# Designing a minibinder against KhpB

A serine stands out on one helix of KhpB, a small polar side chain surrounded by leucines. The target is this RNA-binding protein from Borreliaceae, and the binder is a 67-residue helical miniprotein. All structures and effects on binding described here are computed, and however plausible, none has been measured.

Target sequence: MSYEFYGKTEQEAIKKAMRDLELKEGEFDVEILDKERVGFLFKKEMIKIRVSPHVKEVKKGGFEIKIGDEICDKILEFLKEMLIKMGYSVNLIIEPKEGGHIKISIETDSPNILIGREGKNLDSLQLLTNVYTSKLIGENGSFNRVVLDIGDYRERFKSRFINLAINSFHKVKRTRRSILLPSMNPFERRIIHTTLNRYSDIKTESEGDGNIKRIRVSYVRNNRFSNNNSRSYQKKDLGFKK

Starting binder: MSEEEEEKVKEKIRKLLEQAKELPDEERKKFFLKLISALEYLYKEEGLPEDVFEEIIEMLIEVVKNQ

Predicted structure:
């Protein structure tokens, strides 16, 4: 589960997130999004962030699934029984994941099939598992997310998109011409945006209709929407000029 | 999504599950993975309502358990 926060600065938005979600440093991932205009009568440009807690979402009145719990055993039994009845040889290994989430590693004779093209089958099995878990906990249950993995696929997959982003950055910097990346789902596009948002001379925009869109990576010589550099210096300089 | 569109999706899923019974074992197990992936797409990308998605997942689970 992720949450969005606004602030005049990144640090202010992060402080709001930490306070409202009762998180400490290192208990969450932060994605810094572009500025948005927010406000009822007078819209202001604010920095938007997306916070993904490592800590269980259940701290907000939800249910925490722990290794050894009866619910955890039911999840494992469900997933294993389903995969075996679908005709796959599997063994499941459960691990705690940092932030209180649960990782289930699937050992199987059919890793490529269960992963599927671009991890689509693995992602779908993960969604199915979390929907089953939701039904076990009940109508109003919020719970720590179950993550499925086969081998180190999740890390290799993320690394491929990070490398795609870095390579596109280098090509755009060299050629000064935009590049249109392949069609991607919102999660894949987020990896690209997050990887490249640290560079002030690069702009990334999603193009297309629907949820399967392409990202255009463009060179922007005078665009300074990087949140790392200019704002901190300008704030300090403005203070001295008074 | 309209109620009419929801019922068309449910009926198509029922027909696909009946067709799966006639498949050889190797094709059937790949078919179930494809069906799960298609349901995820409908839920996340086409706005299939959560209650309809859950109902279809229950149908799928029932078919898988009864094999």
């Amino acid at each position: 589960m992720s949450y969005e926060f606004y602030g005049k600065t990144e640090q202010e938005a992060i402080k709001k997130a930490m306070r409202d979600l009762e998180l400490k440093e290192g208990e969450f991932d932060v994605e810094i999004l572009d500025k948005e205009r927010v406000g009822f009568l007078f819209k202001k440009e604010m920095i938007k962030i997306r916070v993904s807690p490592h800590v269980k979402e259940v701290k907000k009145g939800g249910f925490e699934i722990k290794i050894g719990d009866e619910i955890c055993d039911k999840i494992l039994e469900f997933l294993k029984e389903m995969l075996i009845k679908m005709g796959y040889s599997v063994n499941l290994i459960i691990e705690p994941k940092e932030g209180g989430h649960i990782k289930i590693s699937i050992e199987t004779d059919s890793p490529n099939i269960l992963i599927g093209r671009e991890g689509k089958n693995l992602d779908s099995l993960q969604l199915l598992t979390n929907v089953y878990t939701s039904k076990l906990i009940g109508e109003n249950g919020s719970f720590n997310r179950v993550v499925l993995d086969i081998g180190d696929y999740r890390e290799r997959f993320k690394s491929r998109f990070i490398n795609l982003a870095i390579n596109s950055f280098h090509k755009v910097k060299r050629t000064r011409r935009s590049i249109l990346l392949p069609s991607m789902n919102p999660f894949e596009r987020r990896i690209i945006h997050t990887t490249l948002n640290r560079y002030s001379d690069i702009k990334t925009e999603s193009e297309g209709d629907g949820n399967i869109k392409r990202i255009r990576v463009s060179y922007v010589r005078n665009n300074r929407f990087s949140n790392n550099n200019s704002r901190s210096y300008q704030k300090k300089d403005l203070g001295f000029k008074k | 999504m309209s109620e009419e569109e929801e019922e068309k999706v449910k009926e198509k899923i029922r027909k696909l599950l009946e067709q799966a019974k006639e498949l050889p074992d190797e094709e059937r197990k790949k078919f179930f993975l494809k069906l799960i992936s298609a349901l995820e797409y409908l839920y996340k990308e086409e706005g299939l309502p959560e209650d309809v998605f859950e109902e279809i997942i229950e149908m799928l689970i029932e078919v898988v358990k009864n094999q």

Every edit is to the binder, and each trial is compared with the current lead, the best design up to that point.

## Trial 1: Y41F + F53M

Tyr41 lies in the binder's second helix and Phe53 in its third. Their contacts are unknown, since the starting design has no reliable pose. The variant ranks better and becomes the current lead. Met53 rests against the target's Leu127, while Phe41 makes no lasting contact. Flexible methionine may fit more easily than a ring, but neither edit is tested alone.

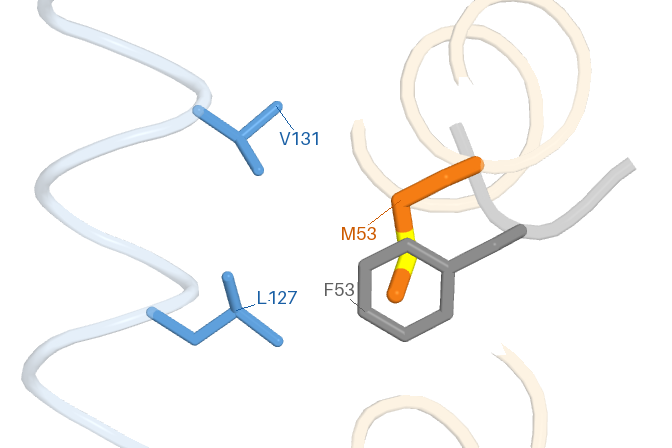
F53M near Leu127 and Val131, with the old side chain gray, the new one orange and target residues blue. Dashes in these pictures mark polar contacts in a single prediction; a bond that most other predictions lack is treated as absent in the text.

## Trial 2: I57K + V64Q

In helix 3, Ile57 packs against the target's Leu128 and Val131, and Val64 against Met82 and Lys85. Predicted affinity falls sharply, and no dependable pose remains. Both edits put polar groups on largely hydrophobic surface, where shedding their water is probably costly.

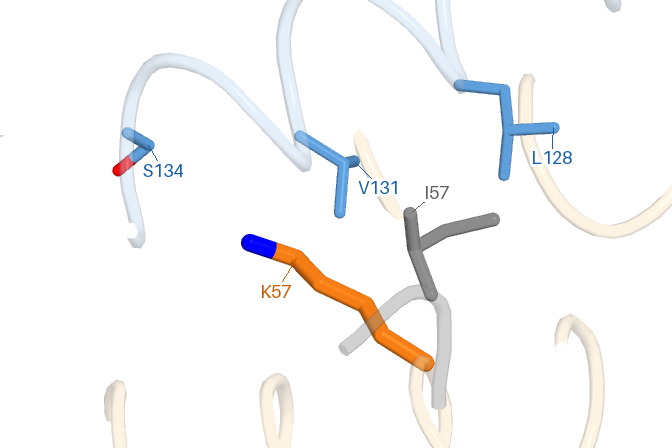
I57K beside the target's Leu128, Val131 and Ser134.

## Trial 3: L33F + E40A + Y43F + E54P

Leu33, in helix 2, sits in a target pocket of Met86, Tyr88, Ile113, Leu114, Asn121 and Leu125. Glu40 hydrogen-bonds to the target's Ser124, Tyr43 touches Leu127 and Phe143, and Glu54 meets Val131 and Lys135. This combination ranks far worse and cannot be placed confidently. Proline may break helix 3, or phenylalanine may crowd the pocket.

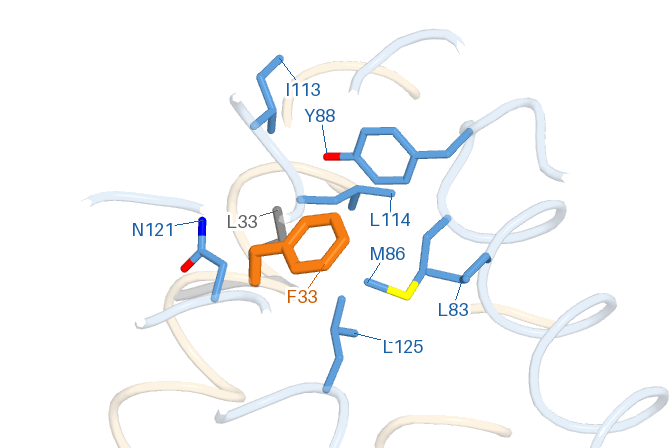
L33F among the target's Met86, Tyr88, Ile113, Leu114 and Leu125.

## Trial 4: E40A + L42I + M53L + Q67V

Glu40 bonds to the target's Ser124 and, like Met53, touches Leu127. Leu42 and the terminal Gln67 have no stable contacts. The set is predicted to be neutral and is not kept. In a shifted pose, Ala40 rests on Ser124 and Leu53 on Leu128 and Val131. The glutamate's hydrogen bond appears dispensable, unless the other edits compensate.

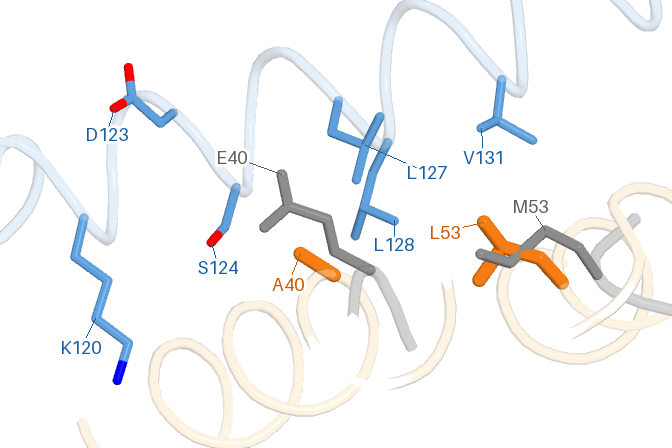
E40A and M53L with the target's Ser124, Leu127, Leu128 and Val131.

## Trial 5: K29N + S37L + I57F + V64E

In helix 2, Lys29 bonds to the backbone of the target's Gly87 and lies against Tyr88, while Ser37 bonds to Asn121 and Ser124. Ile57 and Val64 cover the patches around Leu128 and Met82. The edits are predicted to be strongly deleterious, leaving the pose uncertain. Lost hydrogen bonds, extra bulk at 57 and a charge beside Met82 could each contribute.

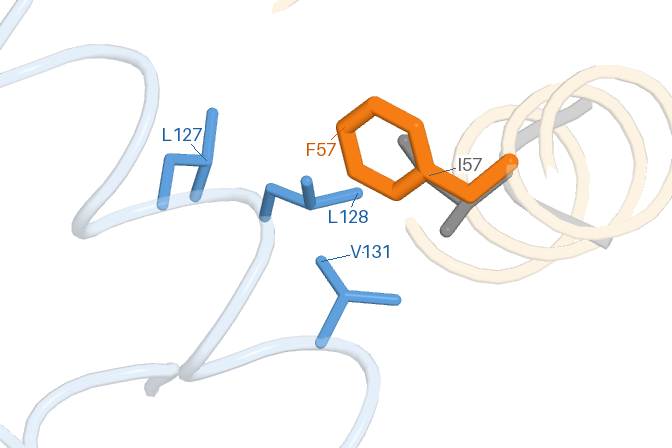
I57F near the target's Leu127, Leu128 and Val131.

## Trial 6: L33N

Only Leu33 changes, the binder residue in the pocket lined by the target's Met86, Ile113 and Leu114. Predicted affinity falls, and the binder no longer has a well-defined pose. Asparagine is near leucine in size but polar, which suggests that the pocket needs a hydrophobic occupant.

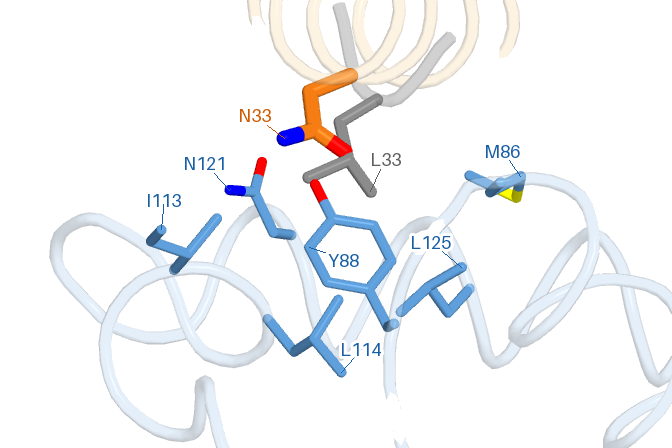
L33N with the target's Met86, Tyr88, Ile113, Leu114 and Asn121.

## Trial 7: E54Q

Glu54, in helix 3, lies against the target's Val131 and Lys135, and glutamine keeps its shape without its charge. Predicted affinity rises sharply, making this the current lead. Gln54 touches Lys135 and the pose shifts: binder Phe32 reaches Met82 and Leu125, Ile36 trades Leu128 for Leu125, and Leu33 leaves Leu114 and Leu125. A neutral amide may be easier to bury by Val131, but the contacts do not clearly explain so large a gain.

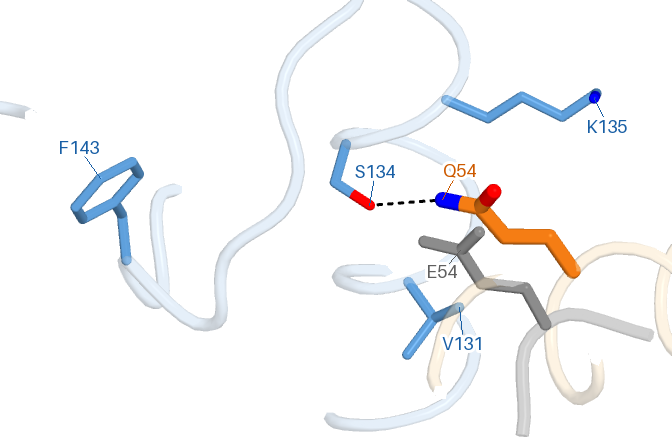
E54Q beside the target's Val131, Ser134 and Lys135.

## Trial 8: K30L + S37N + E40A + V64L

Lys30 has no steady partner, and Ser37 now only grazes the target's Asn121 and Ser124. Glu40 forms a salt bridge with Lys120 and bonds to Ser124, while Val64 contacts Glu81, Met82 and Lys85. The variant ranks better, and all four edits carry forward.

Asn37 hydrogen-bonds to Asn121 and Ser124 and lies against Lys120. Leu64 extends to Met86, Ala40 sits on Ser124, and Leu30 brushes Tyr88 and Ile113. As the pose shifts, binder Leu33 and Ile36 also gain Met86. Longer reach at 37 and 64 may outweigh the lost salt bridge, though no edit is isolated.

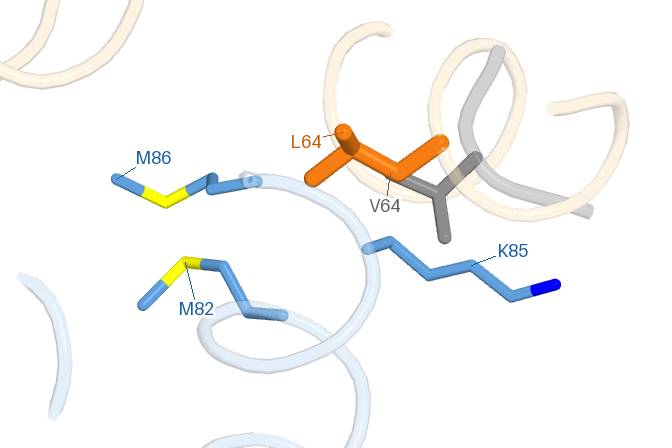
V64L with the target's Met82, Lys85 and Met86.

## Trial 9: V9I + E50K + Q54R + L64V

Val9, in helix 1, has no stable target contact. Glu50 forms salt bridges with the target's Lys15 and Arg19 and bonds to Ser134, although it also lies near the like-charged Glu12. Gln54 bonds to Val131's backbone, and Leu64 covers Met82, Lys85 and Met86. The result ranks worse. Lys50 barely reaches Ser134, Arg54 bonds to that serine, and Val64 loses both methionines. Charge reversal and thinner packing are both plausible causes.

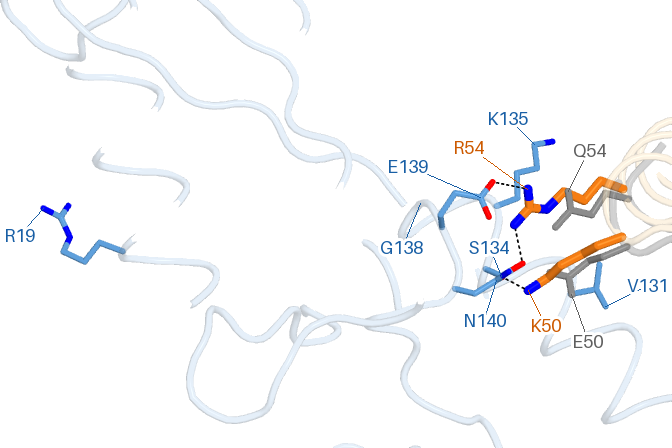
E50K and Q54R near the target's Arg19, Val131, Ser134 and Lys135.

## Trial 10: E3K

Glu3, in helix 1, makes no lasting contact with the target. Reversing its charge is predicted to be neutral, so the current lead stands. Lys3 finds no partner either, as might be expected away from the interface.

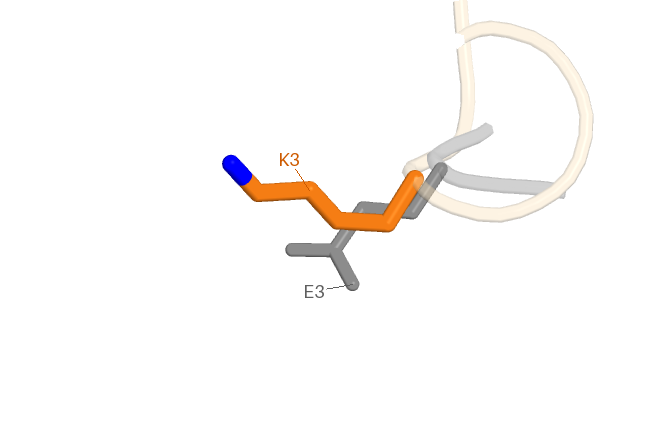
E3K, with no target residue close enough to draw.

## Trial 11: F32V + P49S

Phe32 touches the target's Met86, and Pro49, in the loop before helix 3, touches Lys8. Predicted affinity barely moves, and the edits are set aside. Val32 still reaches Met86, while Ser49 loses Lys8. Neither the aromatic ring nor the proline seems essential.

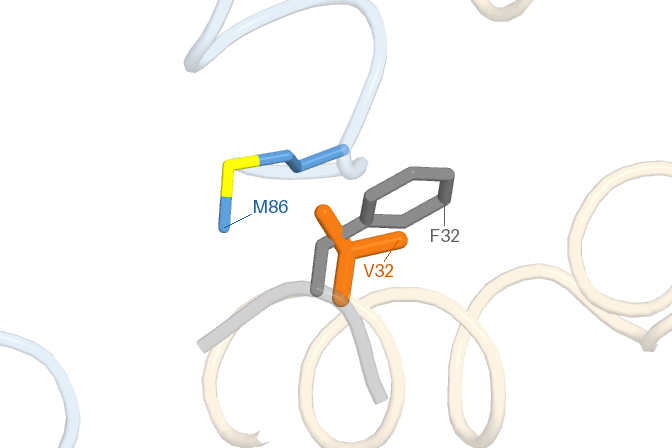
F32V next to the target's Met86.

## Trial 12: I61M

Ile61, in helix 3, rests on the target's Phe78 and Tyr132. The variant ranks about the same and is not adopted. Met61 keeps Phe78 and exchanges Tyr132 for Glu81 and Met82, so this patch appears to accept either hydrophobic shape.

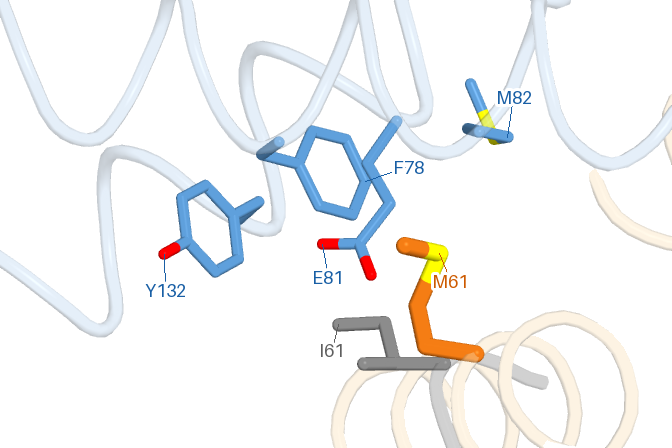
I61M among the target's Phe78, Glu81, Met82 and Tyr132.

## Trial 13: L48D

Leu48, in the loop between helices 2 and 3, only skims the target's Glu12 and Lys16. The edit is predicted to be strongly deleterious. Asp48 has no steady contact, and binder Gln54 loses its bond to Val131's backbone. These changes hardly explain the size of the effect. Leucine may support the binder's own fold, or aspartate may be repelled by Glu12.

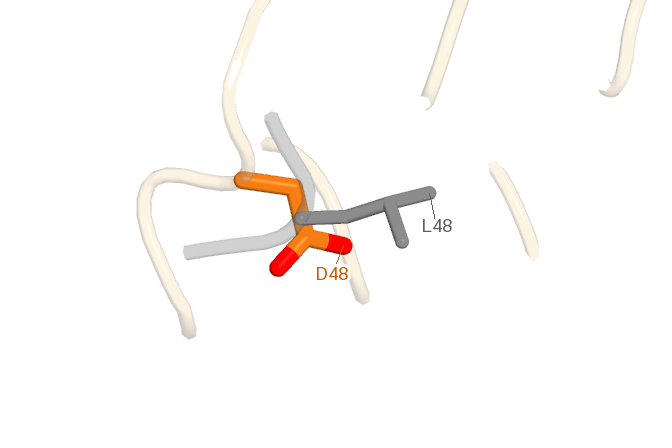
L48D, with no target residue within drawing distance.

## Trial 14: F41L

The binder's Phe41 now leans on Phe40 in a target loop. With leucine, predicted affinity is essentially unchanged, and the current lead stays. The new side chain loses that contact, which suggests the aromatic pairing contributes little.

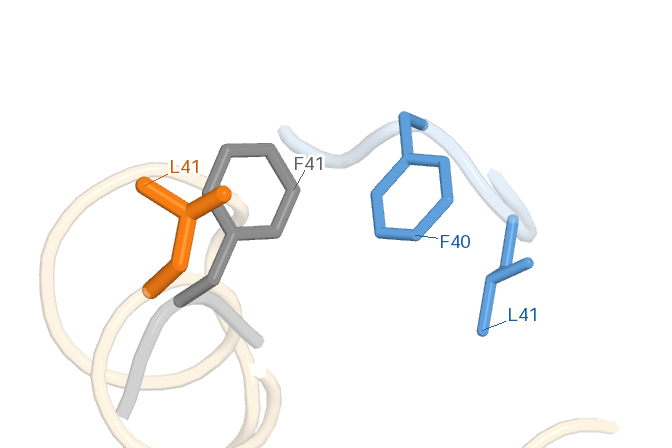
The binder edit F41L near the target's Phe40 and Leu41.

## Trial 15: N37T

Asn37 bonds to the target's Asn121 and Ser124 and touches Lys120. Threonine ranks about level and is not retained. It keeps the Asn121 bond and the Lys120 contact, while binder Leu33 gains Leu125 and Ile36 gains Met82. The Ser124 bond may be expendable, or offset by this repacking.

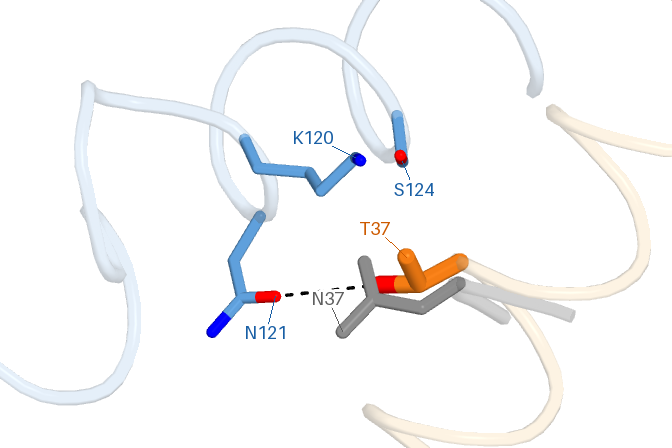
N37T with the target's Lys120, Asn121 and Ser124.

## Trial 16: R28E + E45H

In helix 2, Arg28 lightly touches the target's Lys85 and Met86, and Glu45 grazes Val38, Gly39 and Asn211. The pair is predicted to be neutral and is dropped. Glu28 forms a salt bridge with Arg117, and His45 has no steady contact. The binder takes a different pose, however, so the bridge cannot be read as a simple addition to the existing interface.

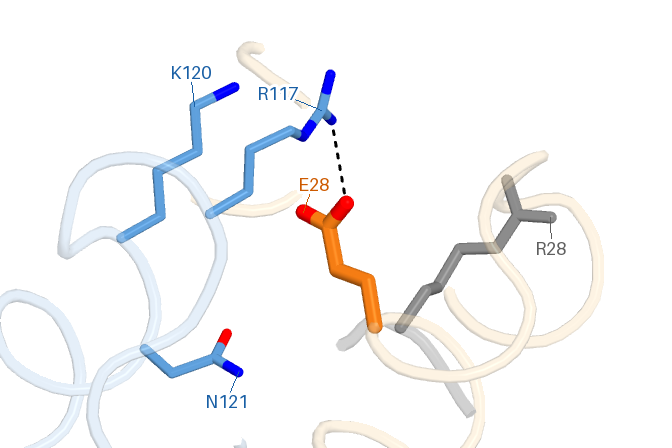
R28E near the target's Arg117, Lys120 and Asn121.

## Trial 17: L39W + A40I + Y43W + E50A

Leu39 grazes the target's Leu128, and Ala40 sits on Ser124. Tyr43 packs against Lys16, Leu127 and Val131 and bonds to Arg19, while Glu50 pairs with Lys15 and Arg19. Predicted affinity falls steeply, and no reliable pose emerges. Three larger side chains may overfill the face of helix 2, and alanine cannot replace the salt bridges.

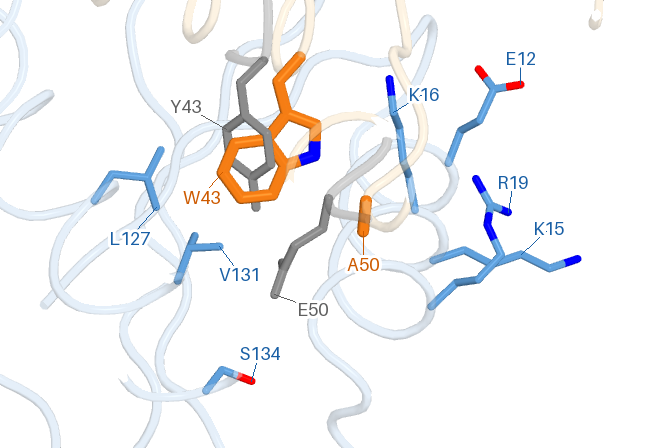
Y43W and E50A with the target's Lys15, Lys16, Arg19, Leu127 and Val131.

## Trial 18: I36R + Y43F + E45D + Q54R

Ile36 lies against the target's Met86, Ser124, Leu125 and Leu128. Tyr43 bonds to Arg19, Glu45 skims the target near Val38, and Gln54 bonds to Val131's backbone. The variant ranks far worse, with its pose unresolved. Burying arginine among leucines is a likely cause, though losing the tyrosine hydroxyl or the glutamine may also matter.

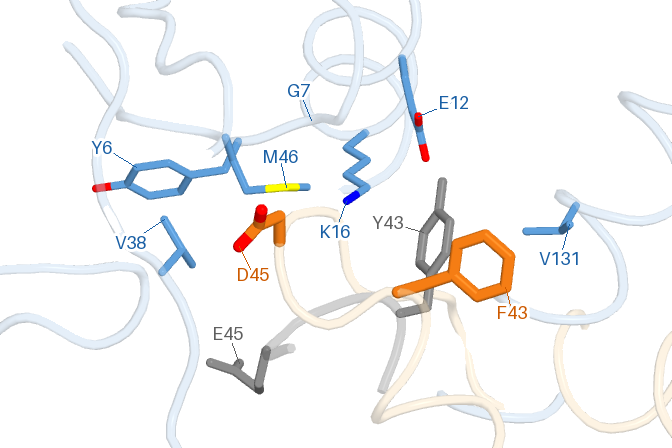
Y43F and E45D near the target's Glu12, Lys16, Val38 and Val131.

## What the predictions favor

The best design comes from trial 8 and carries K30L + S37N + E40A + Y41F + F53M + E54Q + V64L. It ranks far better than the start and has a confidently predicted interface.

Final binder: MSEEEEEKVKEKIRKLLEQAKELPDEERKLFFLKLINALAFLYKEEGLPEDVMQEIIEMLIEVLKNQ

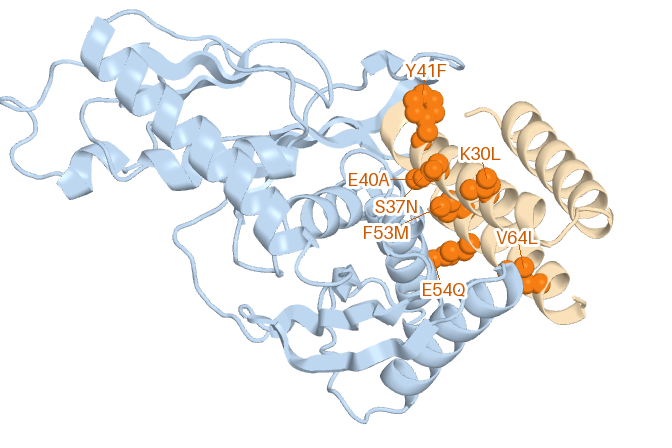
The final complex, with the target pale blue, the binder pale orange and side chains that differ from the start as orange spheres.

The predictions favor a hydrophobic face built from helices 2 and 3. Binder Leu33 fills the target pocket at Met86, Ile113 and Leu114, and Ile36 covers Leu125 and Leu128. Ile57 and either isoleucine or methionine at 61 meet the surface around Phe78, while Leu64 reaches Met82 and Met86.

Around this core, they favor uncharged glutamine at 54, asparagine or threonine at 37 facing the target's Asn121, and room-saving alanine as an option at 40. Binder Tyr43 and Glu50 engage the target's basic patch around Arg19 and seem worth keeping, though neither is tested alone.

The clearest things to avoid are asparagine at 33 and aspartate at 48, each deleterious on its own in the predictions. Combined edits also caution against charges at 36, 57 or 64, added bulk along the contact face of helix 2, and proline within helix 3.